The target is a DNA-binding helix-turn-helix protein from Oscillospiraceae; the sequence shown may be one domain of it.

Target sequence: MGTEKSTLAIEIGRRIAERRKQLGLTQAQAAEKAGLTQQFFASVETGAKNIRAESIIKVSRALNISADFLLTGIVTDLDRHQVMKMLEPLDERQFLEIQNIIRDILKFGGCPPEI

Starting nanobody, numbered sequentially along the chain: EVQLLESGGGLVQPGGSLRLSCAASGRGLSSFTFAWFRQAPGKERELVSEINPDGRIYYADSVKGRFTISRDNSKNTLYLQMNSLKPEDTAVYYCNAQRIFAKTVDSYWGQGTLVTVSS

The two are predicted to dock like this:
């Protein structure tokens, strides 16, 4: 049976590494942006060290990732705000089409009918 | 969906200045994080500076005090004012735009503009 500390630290580190790569940053560059050493940043990414609250704040700001998602892997209402920003440029007709898609998903529990 | 076009690169002597521009076109530009990256021959592409939608700015330690990032929302243009240029600043400079979601990032790149700092 693995340890919960090791498993949680590994999952957090994976999300940090994934976001860092999505941003096009090396470990050295991400660490510099966060105000952390590369050695510490690398240790956090592998799960070799637990990340403390102060470092969570630094990493979340540097990588543009919410602390809730970083720690839990769960998308919150604050993260859903970014989806709303995608909708801003849509005209009325486009917005109504999005509503229809959402309505269909809710009606069928995420399993749209075959056509 | 987003198109980026850099300009303003060229040859300059050490100690000189250049201003890079990046013209952005597309939808939803106000929600993007904009950045300048650079890549010297044989080296990794590196972040130079970044400006978030809320106006927060980051500078790499190697350029702090010498470079200034700004954006003009009315022209959808990103700028990099580069002062006190050094030979180490020689690179292709890329404009970057990122739309950031909880799990993913949509990233867009320009073609780059060459800056050469040499006697």
């Amino acid at each position: 049976m693995g340890t919960e500390k090791s498993t949680l630290a590994i999952e957090i580190g994976r999300r940090i590494a994934e976001r860092r790569k999505q941003l096009g940053l090396t470990q050295a560059q991400a660490a510099e942006k966060a105000g952390l050493t590369q050695q510490f940043f690398a240790s956090v990414e592998t799960g070799a060290k637990n990340i403390r609250a102060e470092s969570i704040i630094k990493v979340s700001r540097a990588l543009n990732i919410s602390a809730d998602f970083l720690l839990t892997g769960i998308v919150t209402d604050l993260d859903r705000h970014q989806v709303m920003k995608m909708l801003e440029p849509l005209d009325e007709r486009q917005f109504l089409e999005i509503q229809n898609i959402i309505r269909d998903i809710l009606k069928f529990g995420g399993c749209p009918p075959e056509i | 969906e987003v198109q980026l076009l850099e300009s303003g690169g060229g040859l300059v002597q050490p100690g000189g200045s250049l201003r890079l521009s990046c013209a952005a076109s597309g939808r939803g530009l106000s929600s993007f994080t904009f950045a300048w990256f650079r890549q010297a021959p044989g080296k990794e592409r590196e972040l130079v500076s970044e400006i978030n939608p809320d106006g927060r700015i980051y500078y790499a330690d190697s350029v702090k005090g010498r470079f200034t990032i700004s954006r003009d929302n009315s022209k959808n243009t990103l700028y990099l004012q580069m002062n006190s240029l050094k030979p180490e600043d020689t690179a292709v400079y890329y404009c970057n735009a990122q739309r950031i979601f909880a799990k993913t990032v949509d990233s867009y790149w320009g073609q780059g503009t060459l800056v050469t700092v040499s006697s």

Both the structures and the binding changes described here were computed by a model from predicted interfaces; nothing was measured.

## Round 1: S31Q and E50P

This round paired S31Q in CDR1 with E50P in CDR2. Together they were predicted to diminish binding severely, so the starting design stayed the reference. S31 had no steady contact with the target, whereas the binder's E50 formed a salt bridge with target K33. Proline has no charge to offer that lysine, which probably contributed. The model gave no reliable interface for the variant, so its new contacts can't be read.

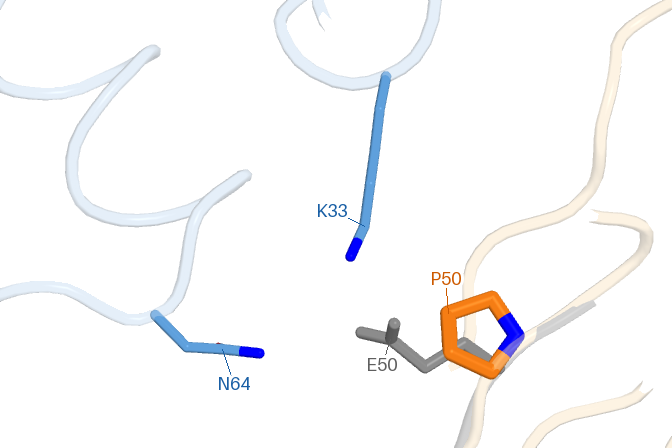
E50P laid onto the earlier design's pose, near target K33 and N64, with the old side chain gray, the new one orange and target residues blue. Only one of the repeated predictions is pictured each time, with dashes for its possible hydrogen bonds; the description keeps to bonds found in a majority of the models.

## Round 2: R56G and R99S

The changes were R56G in CDR2 and R99S in CDR3. The pair was predicted to bind more weakly than the reference, which was kept. R56 had only grazed target R61 and N64, and G56 touched nothing steadily. R99 had made slight contact with M86; S99 instead hydrogen-bonded to Q82. Elsewhere, the binder's E50 packed on K33, and the backbones of S31 and A102 gained bonds to Q82 and D79. These gains don't explain the poorer prediction.

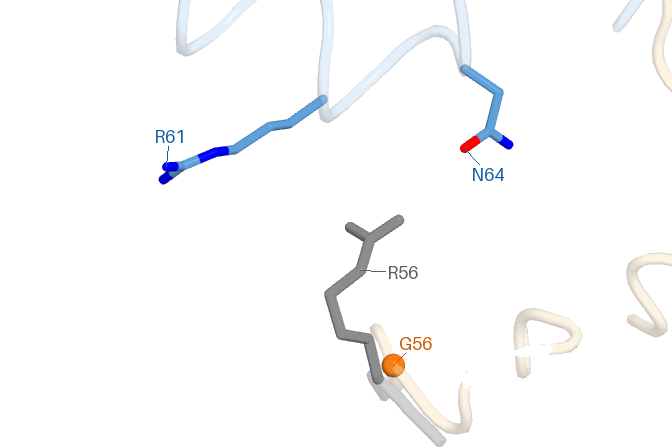
R56G, near target R61 and N64.

## Round 3: A102S and K103F

Two neighbors in CDR3 were replaced, A102S and K103F. Binding was predicted to weaken, and the reference stood. A102 had packed on target V75 and D79 and held R19 through its backbone; S102 hydrogen-bonded to D79 and Q82 instead. K103 had packed on F69 and V75, with a backbone bond to Q22, but F103 packed only on V83. The loss of those K103 contacts may be part of the reason, though the changes weren't separated.

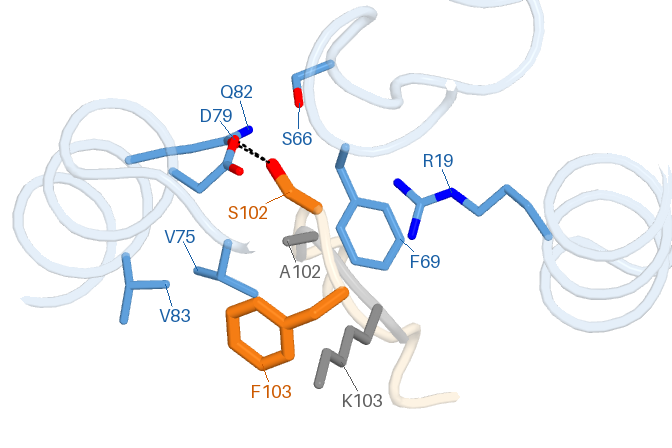
A102S and K103F, with target R19, S66, F69, V75, D79, Q82 and V83.

## Round 4: Y58F and K103Y

Here Y58F in CDR2 joined K103Y in CDR3. The model predicted weaker binding, leaving the reference in place. Y58 had hydrogen-bonded to target E32 and packed on K33; F58 packed on both but lacks the hydroxyl needed for that bond. Y103 kept all of K103's contacts. The pose shifted, however, and framework contacts disappeared: F37 with L25, R45 with Q29, and L47 with K33. Their loss is a plausible cause, only partly offset by a new L47 backbone bond to Q29 and I100 packing on L23.

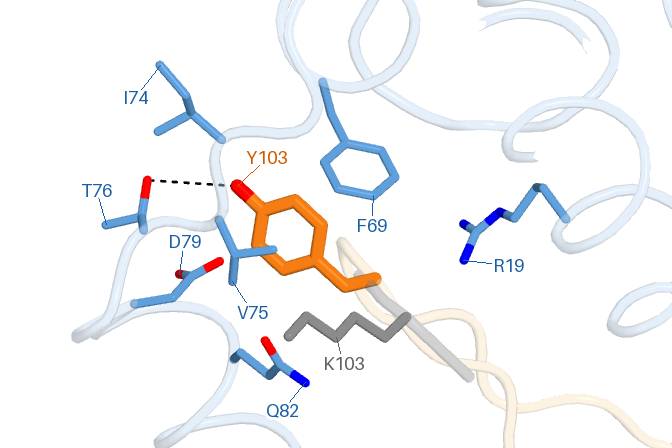
K103Y, with target R19, F69, I74, V75, T76, D79 and Q82.

## Round 5: I100E and K103L

Both changes fell in CDR3: I100E and K103L. The result was again a predicted loss of binding, and neither was carried forward. I100 had packed on target N64. E100 kept that contact, added a hydrogen bond to N64, packed on R19 and made a backbone bond to K85. L103 retained K103's contacts with Q22, F69 and V75. A102 lost its backbone bond to R19, while T104 gained one. On contacts alone, the decline is unexplained.

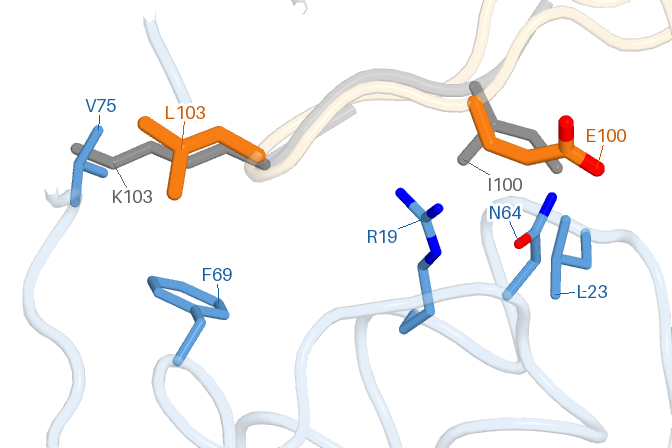
K103L and I100E, with target R19, L23, N64, F69 and V75.

## Round 6: R27Y and A102P

R27Y in CDR1 was tried with A102P in CDR3. Predicted binding was essentially unchanged, so the reference was not replaced. The contacts agree: Y27 kept R27's hydrogen bond to target Q94, and P102 kept the backbone bond to R19 and the packing on V75 and D79.

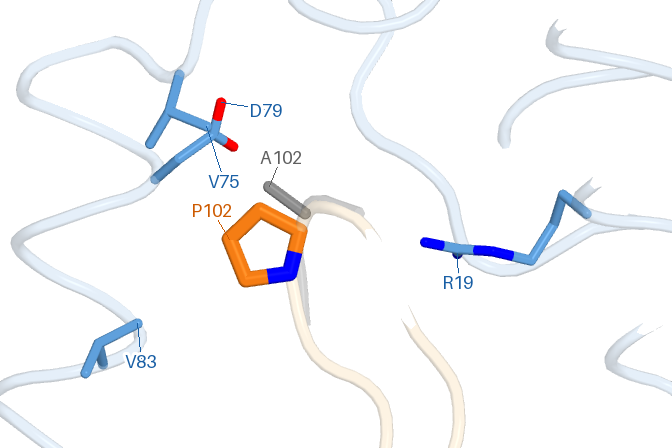
A102P, with target R19, V75, D79 and V83.

## Round 7: Y58H and A102D

This round combined Y58H in CDR2 with A102D in CDR3. The pair was predicted to boost binding, and both changes were carried into a new reference. H58 still packed on target K33 but lost Y58's bond to E32. D102 kept the backbone bond to R19, added one to D77, and used its side chain to hydrogen-bond with T76 and that residue's backbone. It also packed on F69, V75 and D77. The polar contacts with T76 probably helped, despite the like charge of D77 nearby.

The pose shifted too, bringing R27 to F95 and the backbone of L90, and E1 to the backbone of E88. The gain can't be assigned to either change alone.

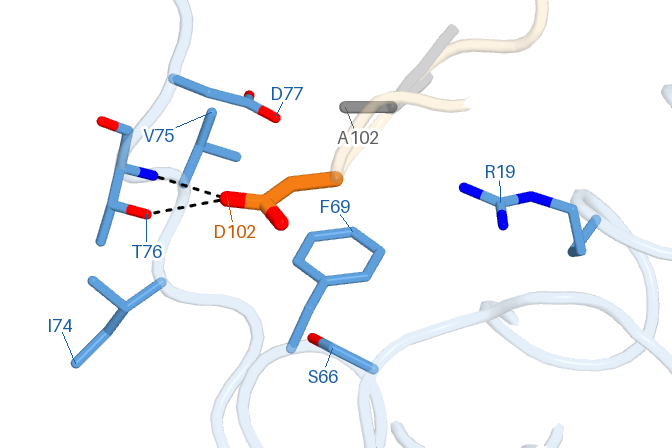
A102D, with target R19, S66, F69, I74, V75, T76 and D77.

## Round 8: F101V and D102Y

Adjacent CDR3 residues changed: F101V and D102Y. Predicted binding fell sharply, and the reference held. In it, F101 packed on target D77, R80, H81 and M84, while D102 bonded to T76. Valine is much smaller than phenylalanine, and tyrosine lacks aspartate's carboxylate, so both sets of contacts were probably compromised. The variant's own interface was too uncertain to check this.

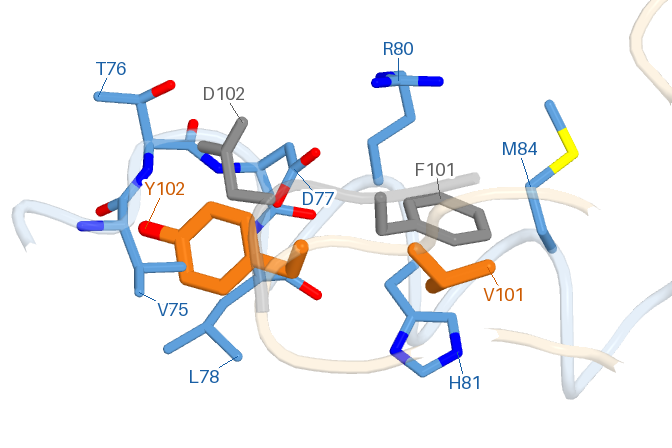
D102Y and F101V laid onto the earlier design's pose, with target V75, T76, D77, L78, R80, H81 and M84.

## Round 9: F101L and D102A

The same two CDR3 positions became F101L and D102A. This variant was predicted to bind far more weakly, so the reference was retained. L101 kept its backbone bond to target R19 but lost the packing on D77, R80, H81 and M84. A102 kept the R19 bond and V75 packing without the bonds to T76 and D77. E1 and R27 also lost their contacts with E88, L90 and F95. New packing by E50 on K33, and by Q98 and I100 on L23, evidently didn't compensate.

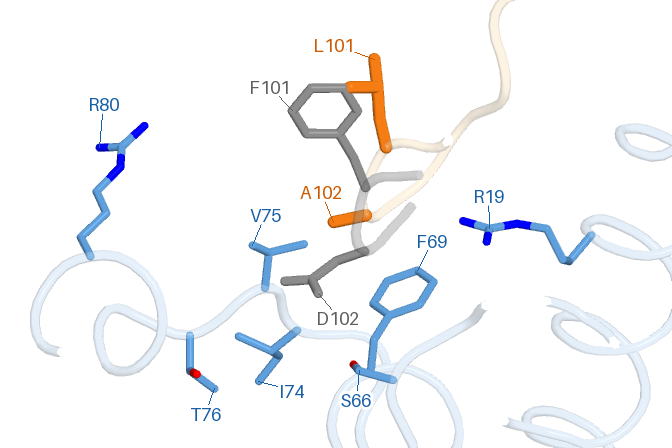
D102A and F101L, with target R19, S66, F69, I74, V75, T76 and R80.

## Round 10: T33E and K103L

T33E in CDR1 was combined with K103L in CDR3. A large drop in binding was predicted, and the reference remained. T33 had only slight contact with target N64. K103 packed on F69 and V75, with a backbone bond to Q22. No dependable interface emerged, so the contacts can't show which change did the damage.

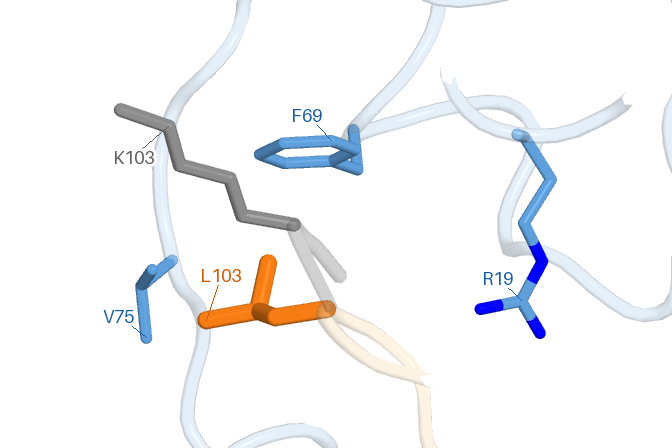
K103L, with target R19, F69 and V75.

## Round 11: E50Q and V105I

The changes were E50Q in CDR2 and V105I in CDR3. Much weaker binding was predicted, and neither was kept. Glutamine is close to glutamate in size but uncharged, so it can't maintain E50's salt bridge with target K33, a likely contributor. V105 packed on R19, Q22 and L23; whether the larger isoleucine still fitted there is unknown, since the modelled interface was unreliable.

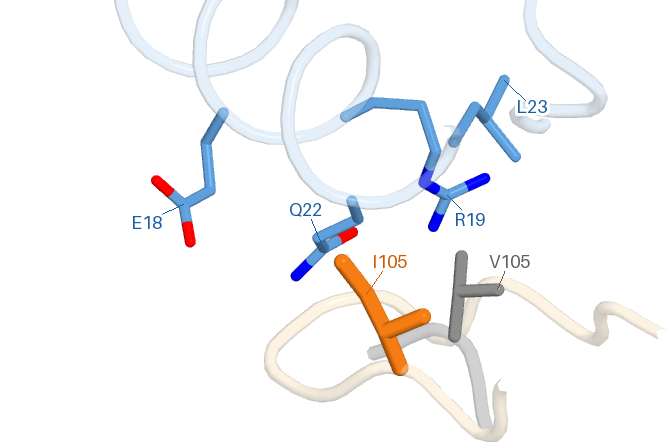
V105I laid onto the earlier design's pose, with target E18, R19, Q22 and L23.

## Round 12: R27W and T104Y

R27W in CDR1 was paired with T104Y in CDR3. The variant was predicted to bind more tightly, and both changes entered the new reference. R27 had packed on target F95, bonded to the backbone of L90 and formed a salt bridge with E92. W27 gave up the salt bridge, kept the L90 bond and packed on M84, L87 and F95. A large aromatic side chain probably suits that hydrophobic group.

Y104 still packed on H81 but lost T104's hydrogen bond to it. Nearby, E1 reached P89 and L90, and R99 packed on M84. The two changes' shares of the gain remain unknown.

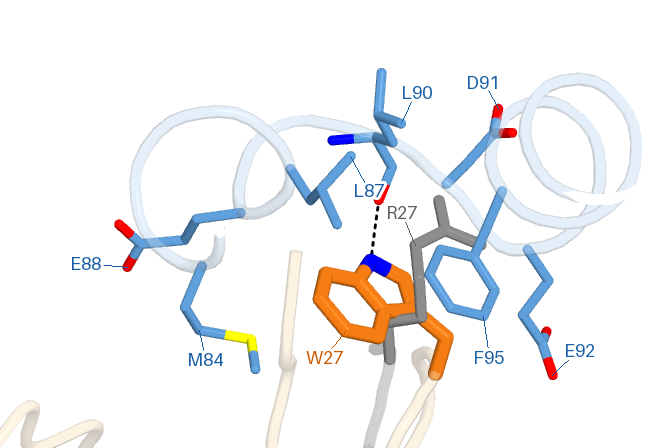
R27W, with target M84, L87, E88, L90, D91, E92 and F95.

## Round 13: T33Y and E50P

T33Y in CDR1 accompanied E50P in CDR2. Binding was predicted to drop steeply, leaving the reference unchanged. T33 again made only light contact with target N64. E50 was doing more: a salt bridge and packing with K33, plus a hydrogen bond to N64. Proline's side chain can supply neither the charge nor the hydrogen bond, a probable factor, although T33Y was never tested alone.

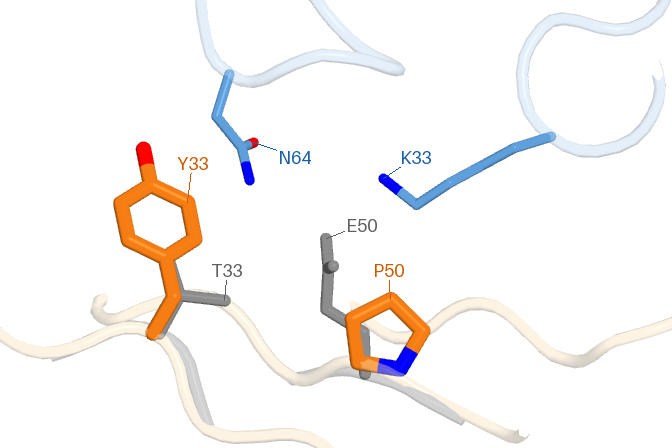
T33Y and E50P laid onto the earlier design's pose, with target K33 and N64.

## Round 14: R56F and F101E

R56F in CDR2 came with F101E in CDR3. The pair was predicted to be far worse for binding, and the reference stood. R56 just brushed target R61 and N64. F101 packed on D77, R80, H81 and M84, and glutamate replaces its aromatic ring with a charged group, a likely poor exchange beside M84 and D77.

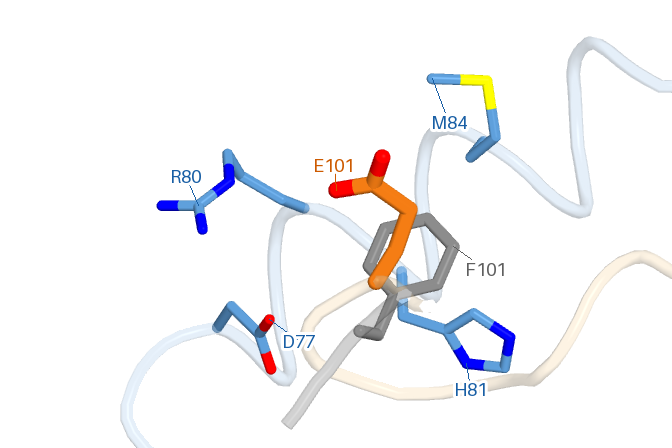
F101E laid onto the earlier design's pose, with target D77, R80, H81 and M84.

## Round 15: F101I and D106N

Both changes were in CDR3: F101I and D106N. Predicted binding weakened greatly, so neither was adopted. Isoleucine is hydrophobic but lacks the aromatic ring that packed on target D77, R80, H81 and M84. D106 hydrogen-bonded to H81; asparagine could still do so, but without the negative charge. With no trustworthy interface, their effects can't be divided.

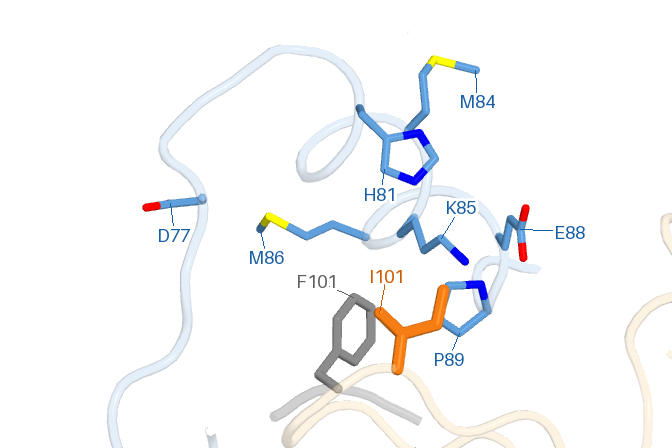
F101I, with target D77, H81, M84, K85, M86, E88 and P89.

## Round 16: Q98L and D102R

CDR3 received Q98L and D102R. The model predicted a severe loss of binding, and the reference was kept. Q98 touched target Q22 and L23 only lightly, while D102 had its bonds to T76. Arginine is longer and reverses the charge, so it probably couldn't replace aspartate there. Q98L may also have contributed.

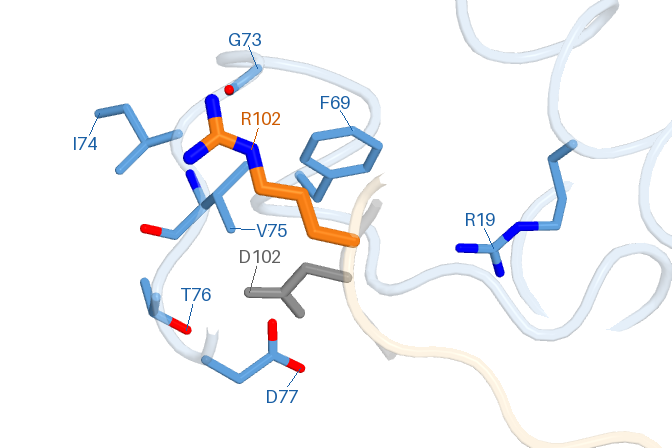
D102R laid onto the earlier design's pose, with target R19, F69, G73, I74, V75, T76 and D77.

## Round 17: F101Q and V105I

F101Q was tested alongside V105I, both in CDR3. Binding was predicted to be much weaker, with no change of reference. Glutamine is polar and lacks the ring F101 placed against target D77, R80, H81 and M84, which probably hurt. V105, packed on R19, Q22 and L23, changed at the same time, so the blame can't be fixed.

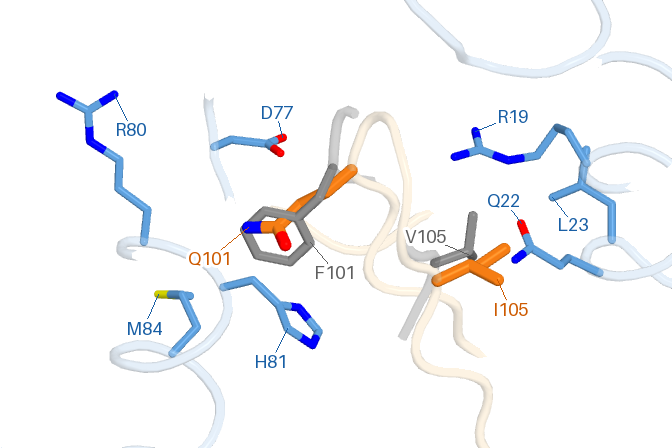
F101Q and V105I, with target R19, Q22, L23, D77, R80, H81 and M84.

## Round 18: W27I and D102N

This round joined W27I in CDR1 to D102N in CDR3. Together they were predicted to weaken binding greatly, and the reference survived. I27 made no steady contact, losing W27's packing on target M84, L87 and F95 and its bond to L90. N102 kept the backbone bond to R19 but bonded to and packed on D79 instead of engaging T76. The pose shifted, and E1 lost its contacts with E88, P89 and L90. Losing both side chains' contacts plausibly explains the result.

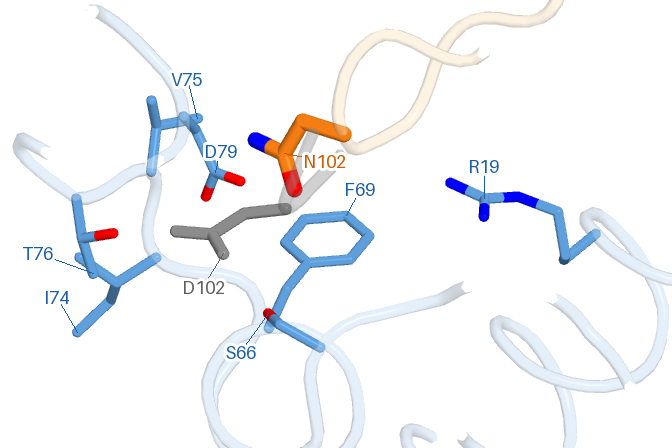
D102N, with target R19, S66, F69, I74, V75, T76 and D79.

## Round 19: Q98E and R99P

The CDR3 changes were Q98E and R99P. Much poorer binding was predicted, and the reference was unchanged. Q98 lay lightly against target Q22 and L23, and R99 packed on M84. Proline lacks arginine's long side chain, so that packing was probably reduced, but the uncertain interface leaves the role of Q98E open.

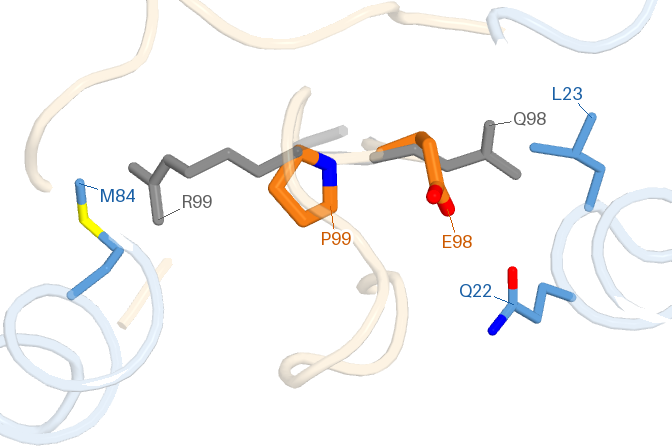
Q98E and R99P laid onto the earlier design's pose, with target Q22, L23 and M84.

## The best design

The overall best was the reference from round 12, carrying R27W, Y58H, A102D and T104Y. It was predicted to bind far more tightly than the starting design.

Final nanobody sequence: EVQLLESGGGLVQPGGSLRLSCAASGWGLSSFTFAWFRQAPGKERELVSEINPDGRIHYADSVKGRFTISRDNSKNTLYLQMNSLKPEDTAVYYCNAQRIFDKYVDSYWGQGTLVTVSS

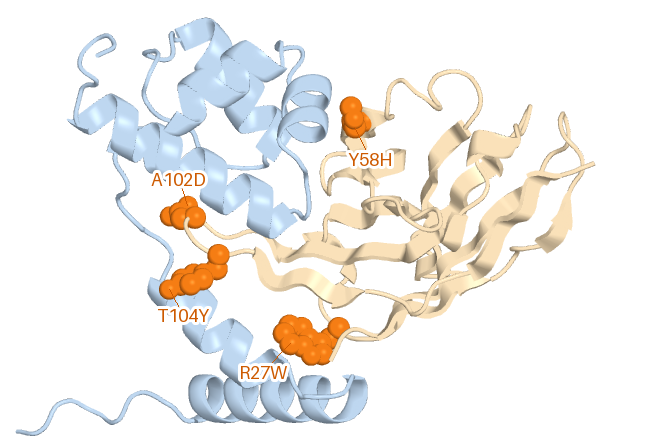
The whole final complex, with the target pale blue, the binder pale orange and the side chains that differ from the start shown as orange spheres.

## What this target wants from a binder

The predictions favor a large aromatic at binder position 27, against target M84, L87 and F95. Tryptophan arrived in a round that improved binding, and isoleucine in one that lost it; tyrosine was neutral in an earlier pose.

At 101, they favor keeping phenylalanine against D77, R80, H81 and M84. Valine, leucine, isoleucine, glutamate and glutamine all appeared in much weaker variants, though never alone. At 102, aspartate is favored for its bonds to T76. Alanine, asparagine, arginine and tyrosine all came with large losses, again in pairs.

Position 50 appears to need a negative charge for K33: both proline and glutamine accompanied large losses. K103 is best left alone, since phenylalanine, tyrosine and leucine all came with weaker predictions, even when the contacts survived. V105 also merits caution, as isoleucine twice accompanied a large loss.

Histidine at 58 and tyrosine at 104 belong to the best design, but their separate value is untested. Above all, the predictions advise against trading away the aromatic packing at 27 and 101, the charge at 50 or the T76 bonds at 102.